# Reviewing a minibinder against a Dabb family protein

A proline, in the loop just after a helix, was the landmark of this site on a Dabb family protein from Geminicoccus.

Target sequence: MIRHVVLFKPREDLRKGELQKIFDGLAALRHAIPGMVDFHGSENCSPEGLNRGYTHGFTIDFMDVKARDTYLVDPEHKALGEQLTAAADGGKGGLLVFDINLSDAH

Starting minibinder, 87 residues: SLLERRLRELERLVRIAYENGEEFPPESINHLNDTMMLIQKARRDPSYARKLLEAVRAMKKVIEEKGTPEQLELARRQEKAAEKVAQ

Nothing was tested at the bench, so all structures and binding effects are model predictions.

The binder's helix 2 lay along target Arg30 to Asp38, a stretch that includes the proline, Pro34. Helix 4 reached target Met63, Asp64 and Lys66. Each step applied one or two swaps to the reference, meaning the best design up to that point.

## 1. Q40H and R77H

By the model's reckoning, the Q40H/R77H variant was a far weaker binder than the starting reference. On helix 2, Gln40 had touched target Met1 and hydrogen-bonded to Asp61. On helix 4, Arg77 had lain against target Met63 and Lys66 and formed a salt bridge with Asp64. Histidine, mostly neutral and shorter than arginine, probably could not keep that bridge, though either swap could have been responsible.

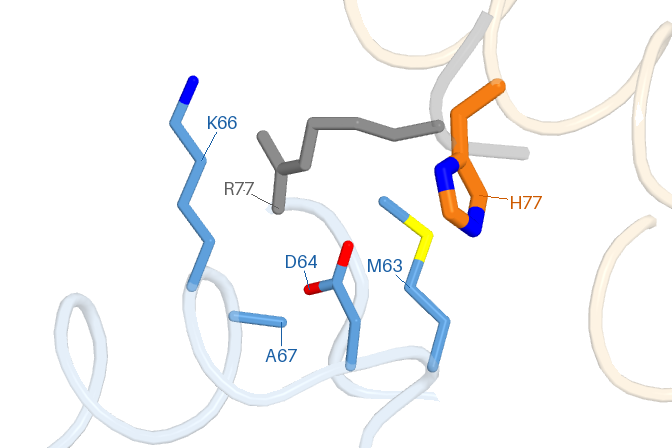
R77H near target Met63, Asp64 and Lys66, with the old side chain gray, the new one orange and target residues blue. Only one of the repeated predictions is pictured each time, with dashes for its possible hydrogen bonds; the description keeps to bonds found in a majority of the models.

## 2. N33L and M37N

With the reference as the baseline, N33L plus M37N sharply lowered predicted affinity. Asn33, on helix 2, had hydrogen-bonded to the target backbone at Arg30, Ile33, Gly35 and Met36, which a leucine side chain cannot do. Binder Met37 had rested on target Asp38, and the shorter asparagine may have added to the loss.

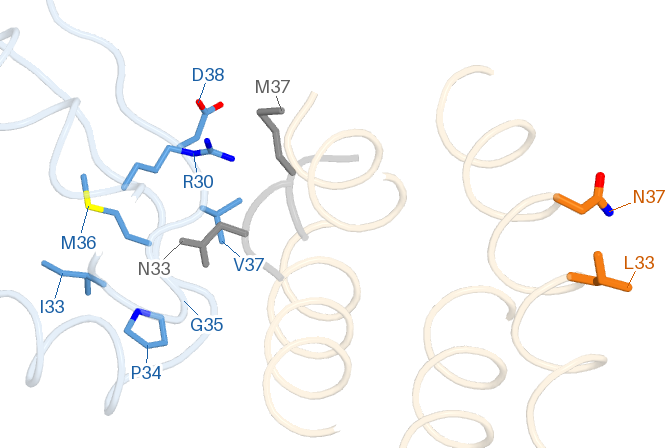
N33L and M37N laid onto the reference pose, beside target Arg30 and Ile33 through Asp38.

## 3. N30A

The N30A variant's modelled engagement with the target faded steeply. Asn30, on helix 2, had both leaned on target His31 and hydrogen-bonded to it. Alanine has little reach and no polar side-chain group, so this lone swap suggested that the His31 contact mattered.

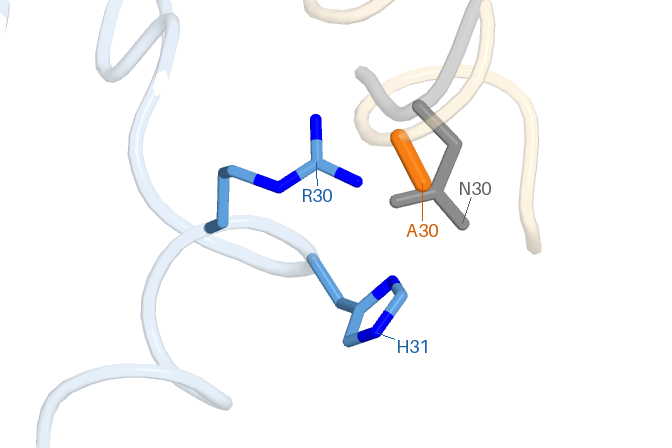
N30A beside target Arg30 and His31.

## 4. L32Q and N33H

The model rated the L32Q/N33H variant a much weaker binder than the reference. Leu32, on helix 2, had given target Met63 a hydrophobic partner, a role less suited to glutamine. Histidine at binder position 33 could still form hydrogen bonds, but perhaps not in the geometry the target loop required.

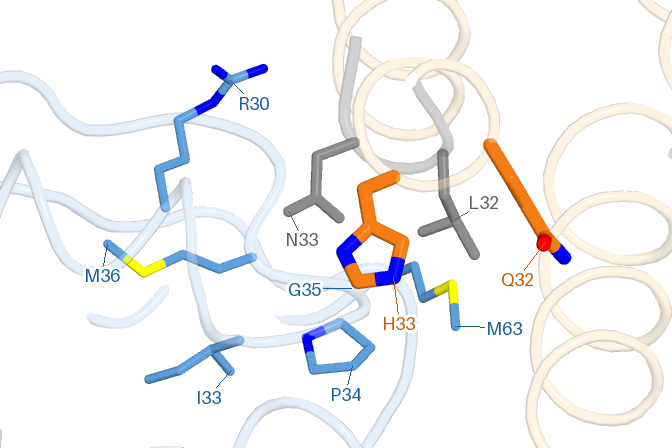
L32Q and N33H superimposed on the reference pose, with target Arg30, Ile33 through Met36, and Met63.

## 5. N33F

Relative to the reference, N33F greatly lowered computed affinity. The variant could not be placed reliably on the target, as was true of the preceding ones. Phenylalanine removed the amide that had bonded to the target backbone and probably crowded the loop. Changing binder Asn33 alone was enough for a large predicted loss.

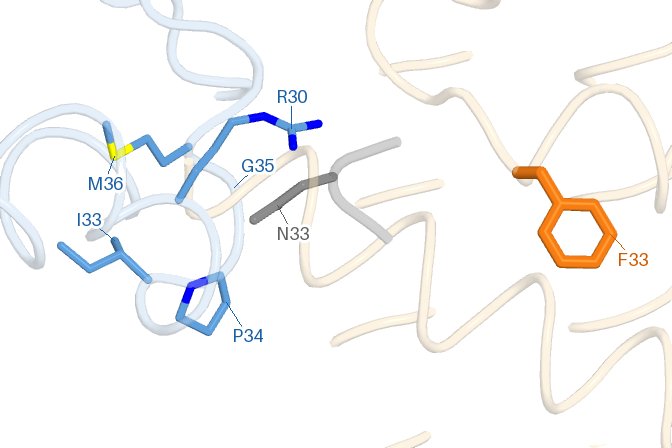
N33F laid onto the reference pose, facing target Arg30 and Ile33 through Met36.

## 6. N30R and M37R

With N30R and M37R, predicted engagement faded, though less severely than in earlier steps. Long, positive side chains replaced the binder's partners for target His31 and Asp38. Arg37 might in principle have paired with that aspartate, but no dependable bound arrangement emerged to support the idea.

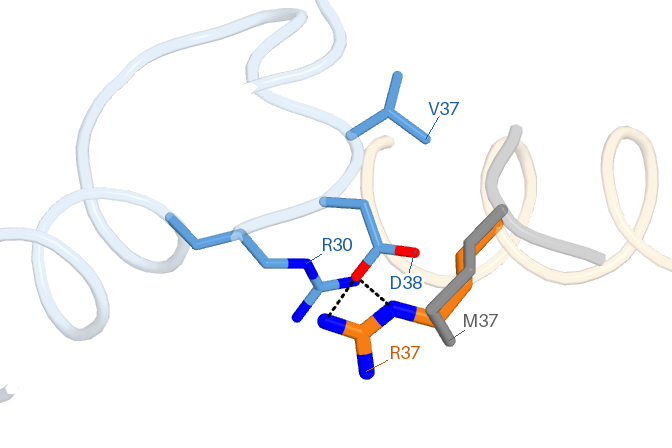
M37R near target Arg30, Val37 and Asp38.

## 7. L32H and V85N

The L32H/V85N variant was computed to bind far more weakly than the reference. Binder Leu32 had contacted target Met63, while Val85, on helix 4, had contacted target Met1. Both swaps offered a polar group to a methionine, plausibly weakening hydrophobic packing.

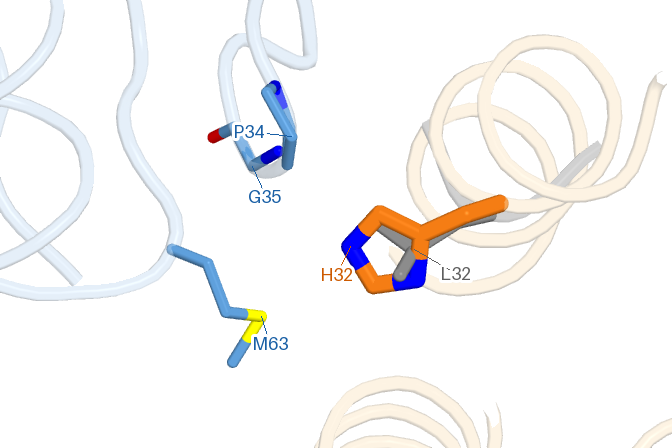
L32H near target Pro34, Gly35 and Met63.

## 8. E73G and R77P

Against the reference, E73G with R77P cut predicted affinity heavily. Binder Glu73 and Arg77 had formed salt bridges with target Lys66 and Asp64, respectively. Both charges were removed, and because glycine and proline tend to destabilize helices, helix 4 itself may have suffered.

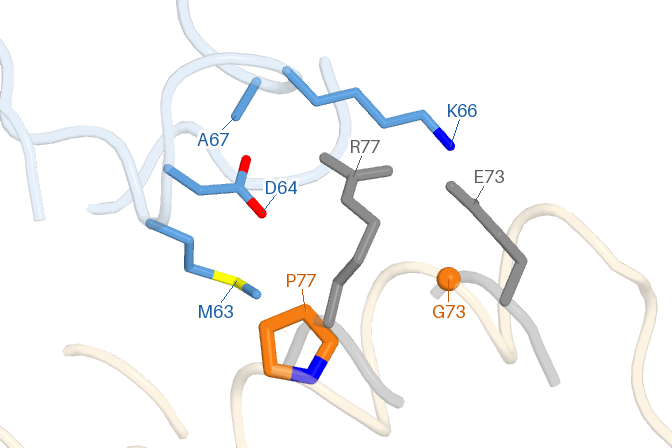
E73G and R77P opposite target Met63, Asp64 and Lys66.

## 9. I29Y and D34W

The I29Y/D34W variant's engagement fell steeply in the model. On helix 2, Ile29 had nestled against target Ala32, Ile33 and Pro34, and Asp34 had paired with the charge of target Arg30. The large aromatic replacements may not have fitted, but their separate effects were unresolved.

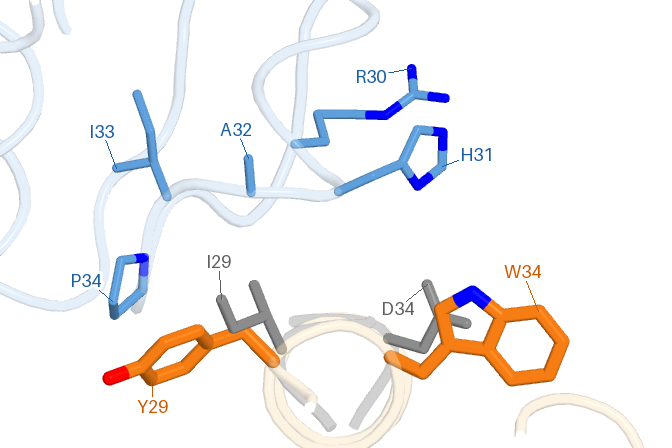
I29Y and D34W along target Arg30 through Pro34.

## 10. N33E and L74F

By the model's estimate, N33E with L74F made a far weaker binder than the reference. Unlike binder Asn33, a charged glutamate cannot donate side-chain hydrogen bonds to backbone carbonyls, a likely handicap here. On helix 4, phenylalanine also added bulk where Leu74 had met target Pro34.

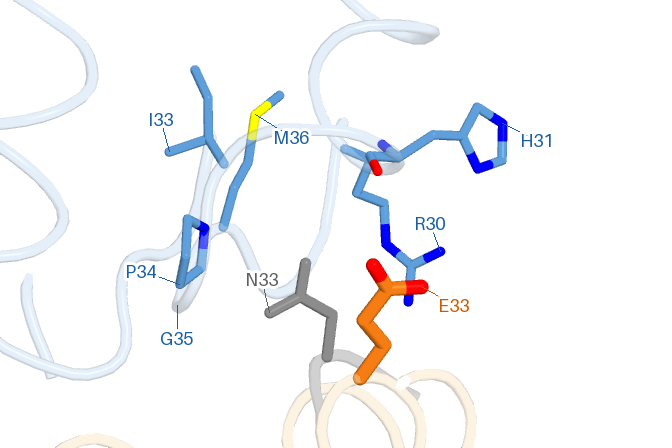
N33E overlaid on the reference pose, near target Arg30, His31 and Ile33 through Met36.

## 11. I29T and V85I

Compared with the reference, I29T plus V85I greatly reduced expected affinity. Threonine offered the target's Ala32 to Pro34 patch a smaller, more polar partner, while isoleucine enlarged the residue beside target Met1. Lost packing at binder position 29 was a plausible cause, though not an isolated one.

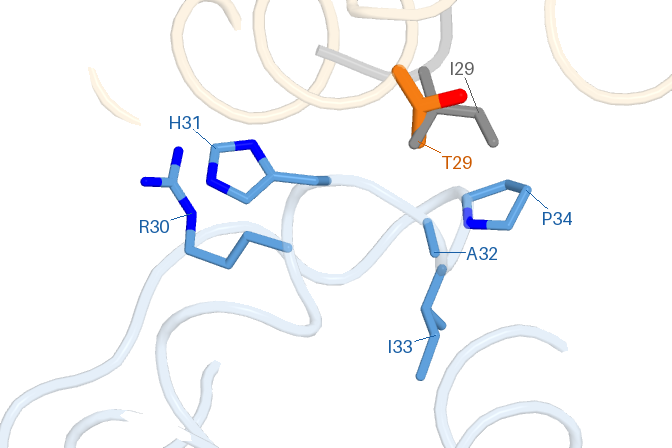
I29T beside target Ala32, Ile33 and Pro34.

## 12. N33S and R77Q

Predicted engagement dropped sharply with N33S and R77Q. Serine was probably too short to span the target backbone groups that binder Asn33 had reached. Glutamine lacked the charge that binder Arg77 had presented to target Asp64.

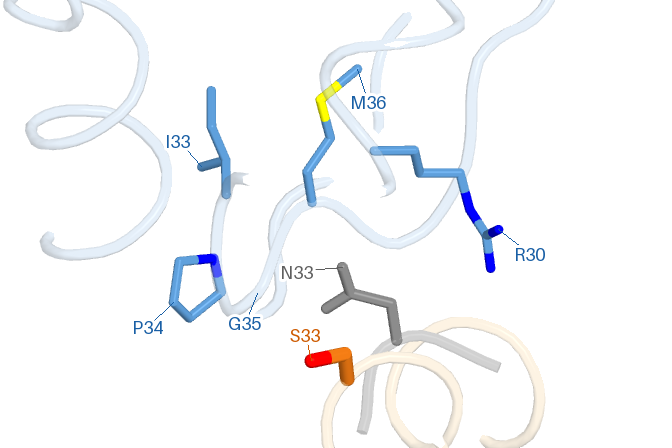
N33S laid onto the reference pose, beside target Arg30 and Ile33 through Met36.

## 13. I29Q and Q40I

The model judged the I29Q/Q40I variant a much weaker binder, so the starting design remained the reference. Glutamine brought an amide to the nonpolar patch around target Pro34, while isoleucine could not reproduce the hydrogen bond from binder Gln40 to target Asp61. Either mismatch could have contributed.

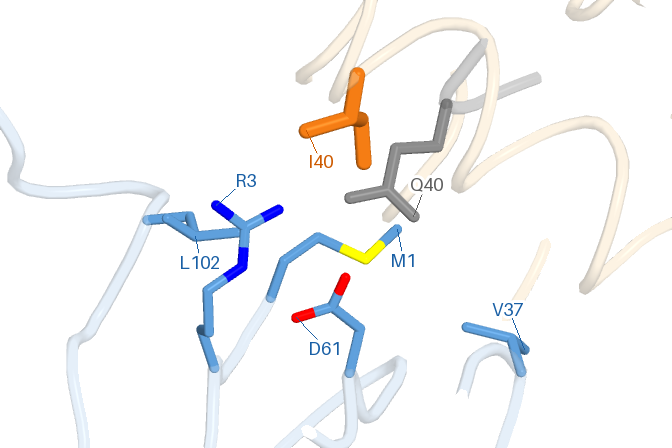
Q40I near target Met1, Arg3, Val37 and Asp61.

## 14. N30H and D34N

With the reference as the baseline, N30H plus D34N greatly raised predicted affinity, and both were carried forward. Binder His30 kept the hydrogen bond and packing with target His31. Binder Asn34 only grazed target Arg30, where aspartate had made a salt bridge.

The binder also shifted. On helix 1, Arg15 reached target Met63, and Tyr18 reached target Pro34 and Gly35. Meanwhile binder Gln40, Glu73 and Leu74 lost their respective interactions with target Asp61, Lys66 and Pro34. The gain may have owed more to this new seating than to the local contacts.

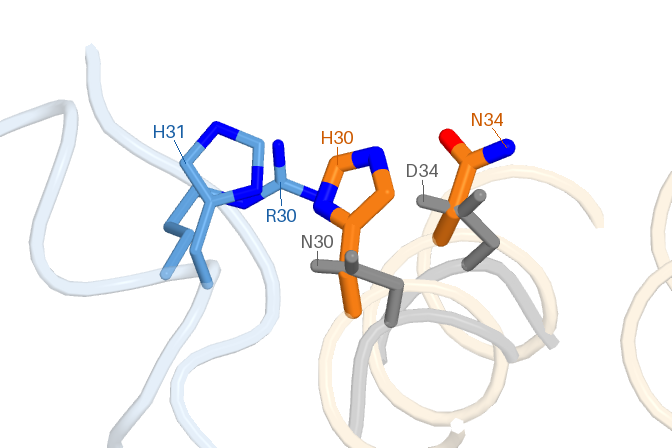
N30H and D34N facing target Arg30 and His31.

## 15. A75V

The A75V variant's modelled engagement intensified, making it the reference. Neither alanine nor valine at this helix 4 position held a lasting contact with the target. Elsewhere, binder Ile29 picked up packing against target Ile33, a contact also seen in the starting design. Valine may have adjusted the binder's internal packing, but no direct contact explained the gain.

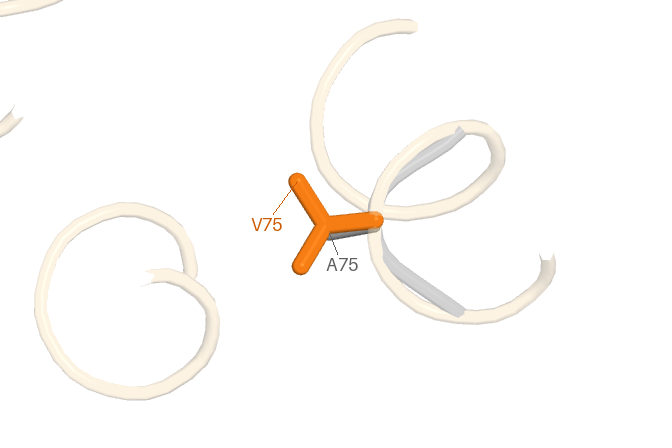
A75V, with no target residue close enough to be drawn.

## 16. N34D

By the model's reckoning, the N34D variant was about as good a binder as the reference, which kept Asn34. A hydrogen bond to target Arg30 became a salt bridge, while binder Ile29 lost touch with target Ile33. Charge seemed to bring no net benefit here, which pointed to N30H as the likelier source of the gain in step 14.

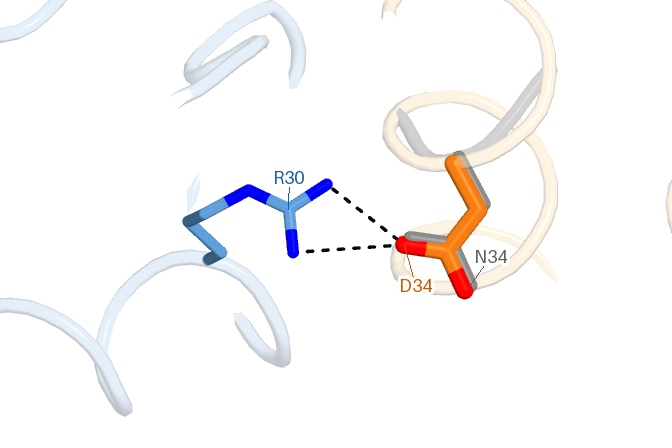
N34D beside target Arg30.

## 17. Q40N

Q40N kept predicted affinity near the reference baseline and was not retained. Binder Gln40 had rested against target Met1, whereas the shorter asparagine only brushed target Met1 and Val37. That packing apparently contributed little in this pose.

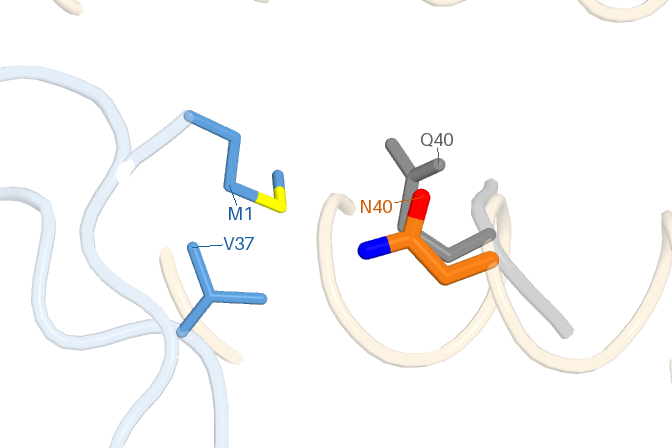
Q40N near target Met1 and Val37.

## 18. G21I and H30T

With G21I and H30T, computed engagement strengthened, and the variant became the reference. On helix 1, Gly21 had made no stable contact, but Ile21 settled against target Pro34, whose ring suits a hydrophobic partner. Binder Thr30 preserved the hydrogen bond and packing with target His31. The added proline contact was a reasonable explanation, although neither swap was tried alone.

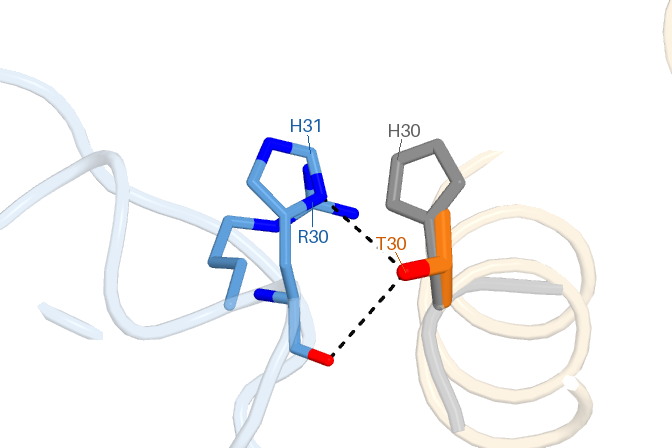
H30T beside target Arg30 and His31.

## 19. I29V and K41A

The model made the I29V/K41A variant a far weaker binder than the reference, and neither swap was kept. Binder Ile29 had covered target Ala32, Ile33 and Pro34, but valine, just one carbon smaller, held no consistent contact. Lys41, also on helix 2, had only skimmed target Asp38, and alanine lost even that. The contacts implicated I29V more strongly, without excluding K41A.

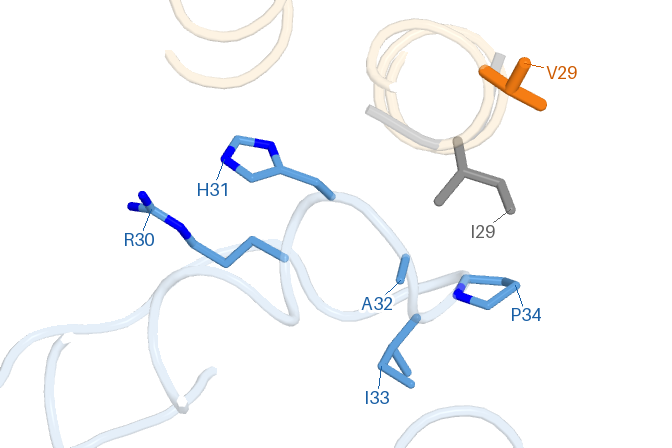
I29V near target Ala32, Ile33 and Pro34.

## The resulting design and what the target favors

The best design came from step 18 and was predicted to bind far better than the start. Its net swaps were G21I, N30T, D34N and A75V.

Final sequence: SLLERRLRELERLVRIAYENIEEFPPESITHLNNTMMLIQKARRDPSYARKLLEAVRAMKKVIEEKGTPEQLELVRRQEKAAEKVAQ

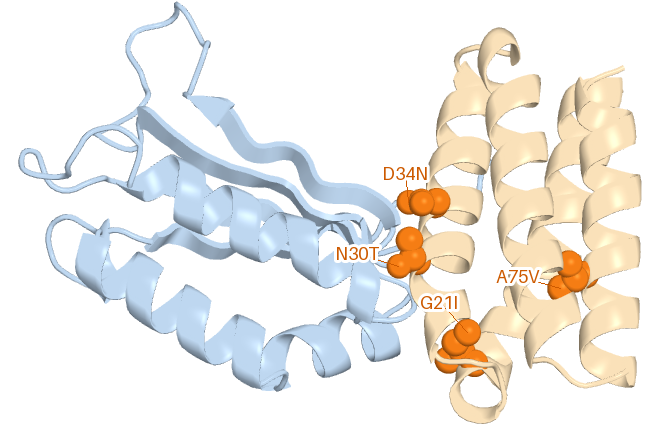
The final complex, with the target pale blue, the binder pale orange and side chains that differ from the start as orange spheres.

The predictions favored an interface centered on binder helix 2. They called for asparagine at position 33 to bond with the target backbone, isoleucine at 29 to reach the Ala32 to Pro34 patch, and a hydrogen-bonding partner for target His31 at 30, such as threonine or histidine. Binder Met36 and Met37 covered target Val37, with Met63 and Asp38 on either side, though their individual importance was untested. There was more latitude at binder position 34, which accepted asparagine or aspartate, and at 40, which accepted glutamine or asparagine.

The favored designs also engaged helix 1. In the final complex, binder Tyr18 and Ile21 lay against target Pro34, binder Arg15 and Tyr18 met target Met63, and the tyrosine hydrogen-bonded to target Asp64.

The predictions argued most directly against phenylalanine at binder position 33 and alanine at 30. On the less certain evidence of paired swaps, they also discouraged other replacements of Asn33, smaller, polar or aromatic residues at 29, polar residues at 32, and helix-breaking residues in helix 4.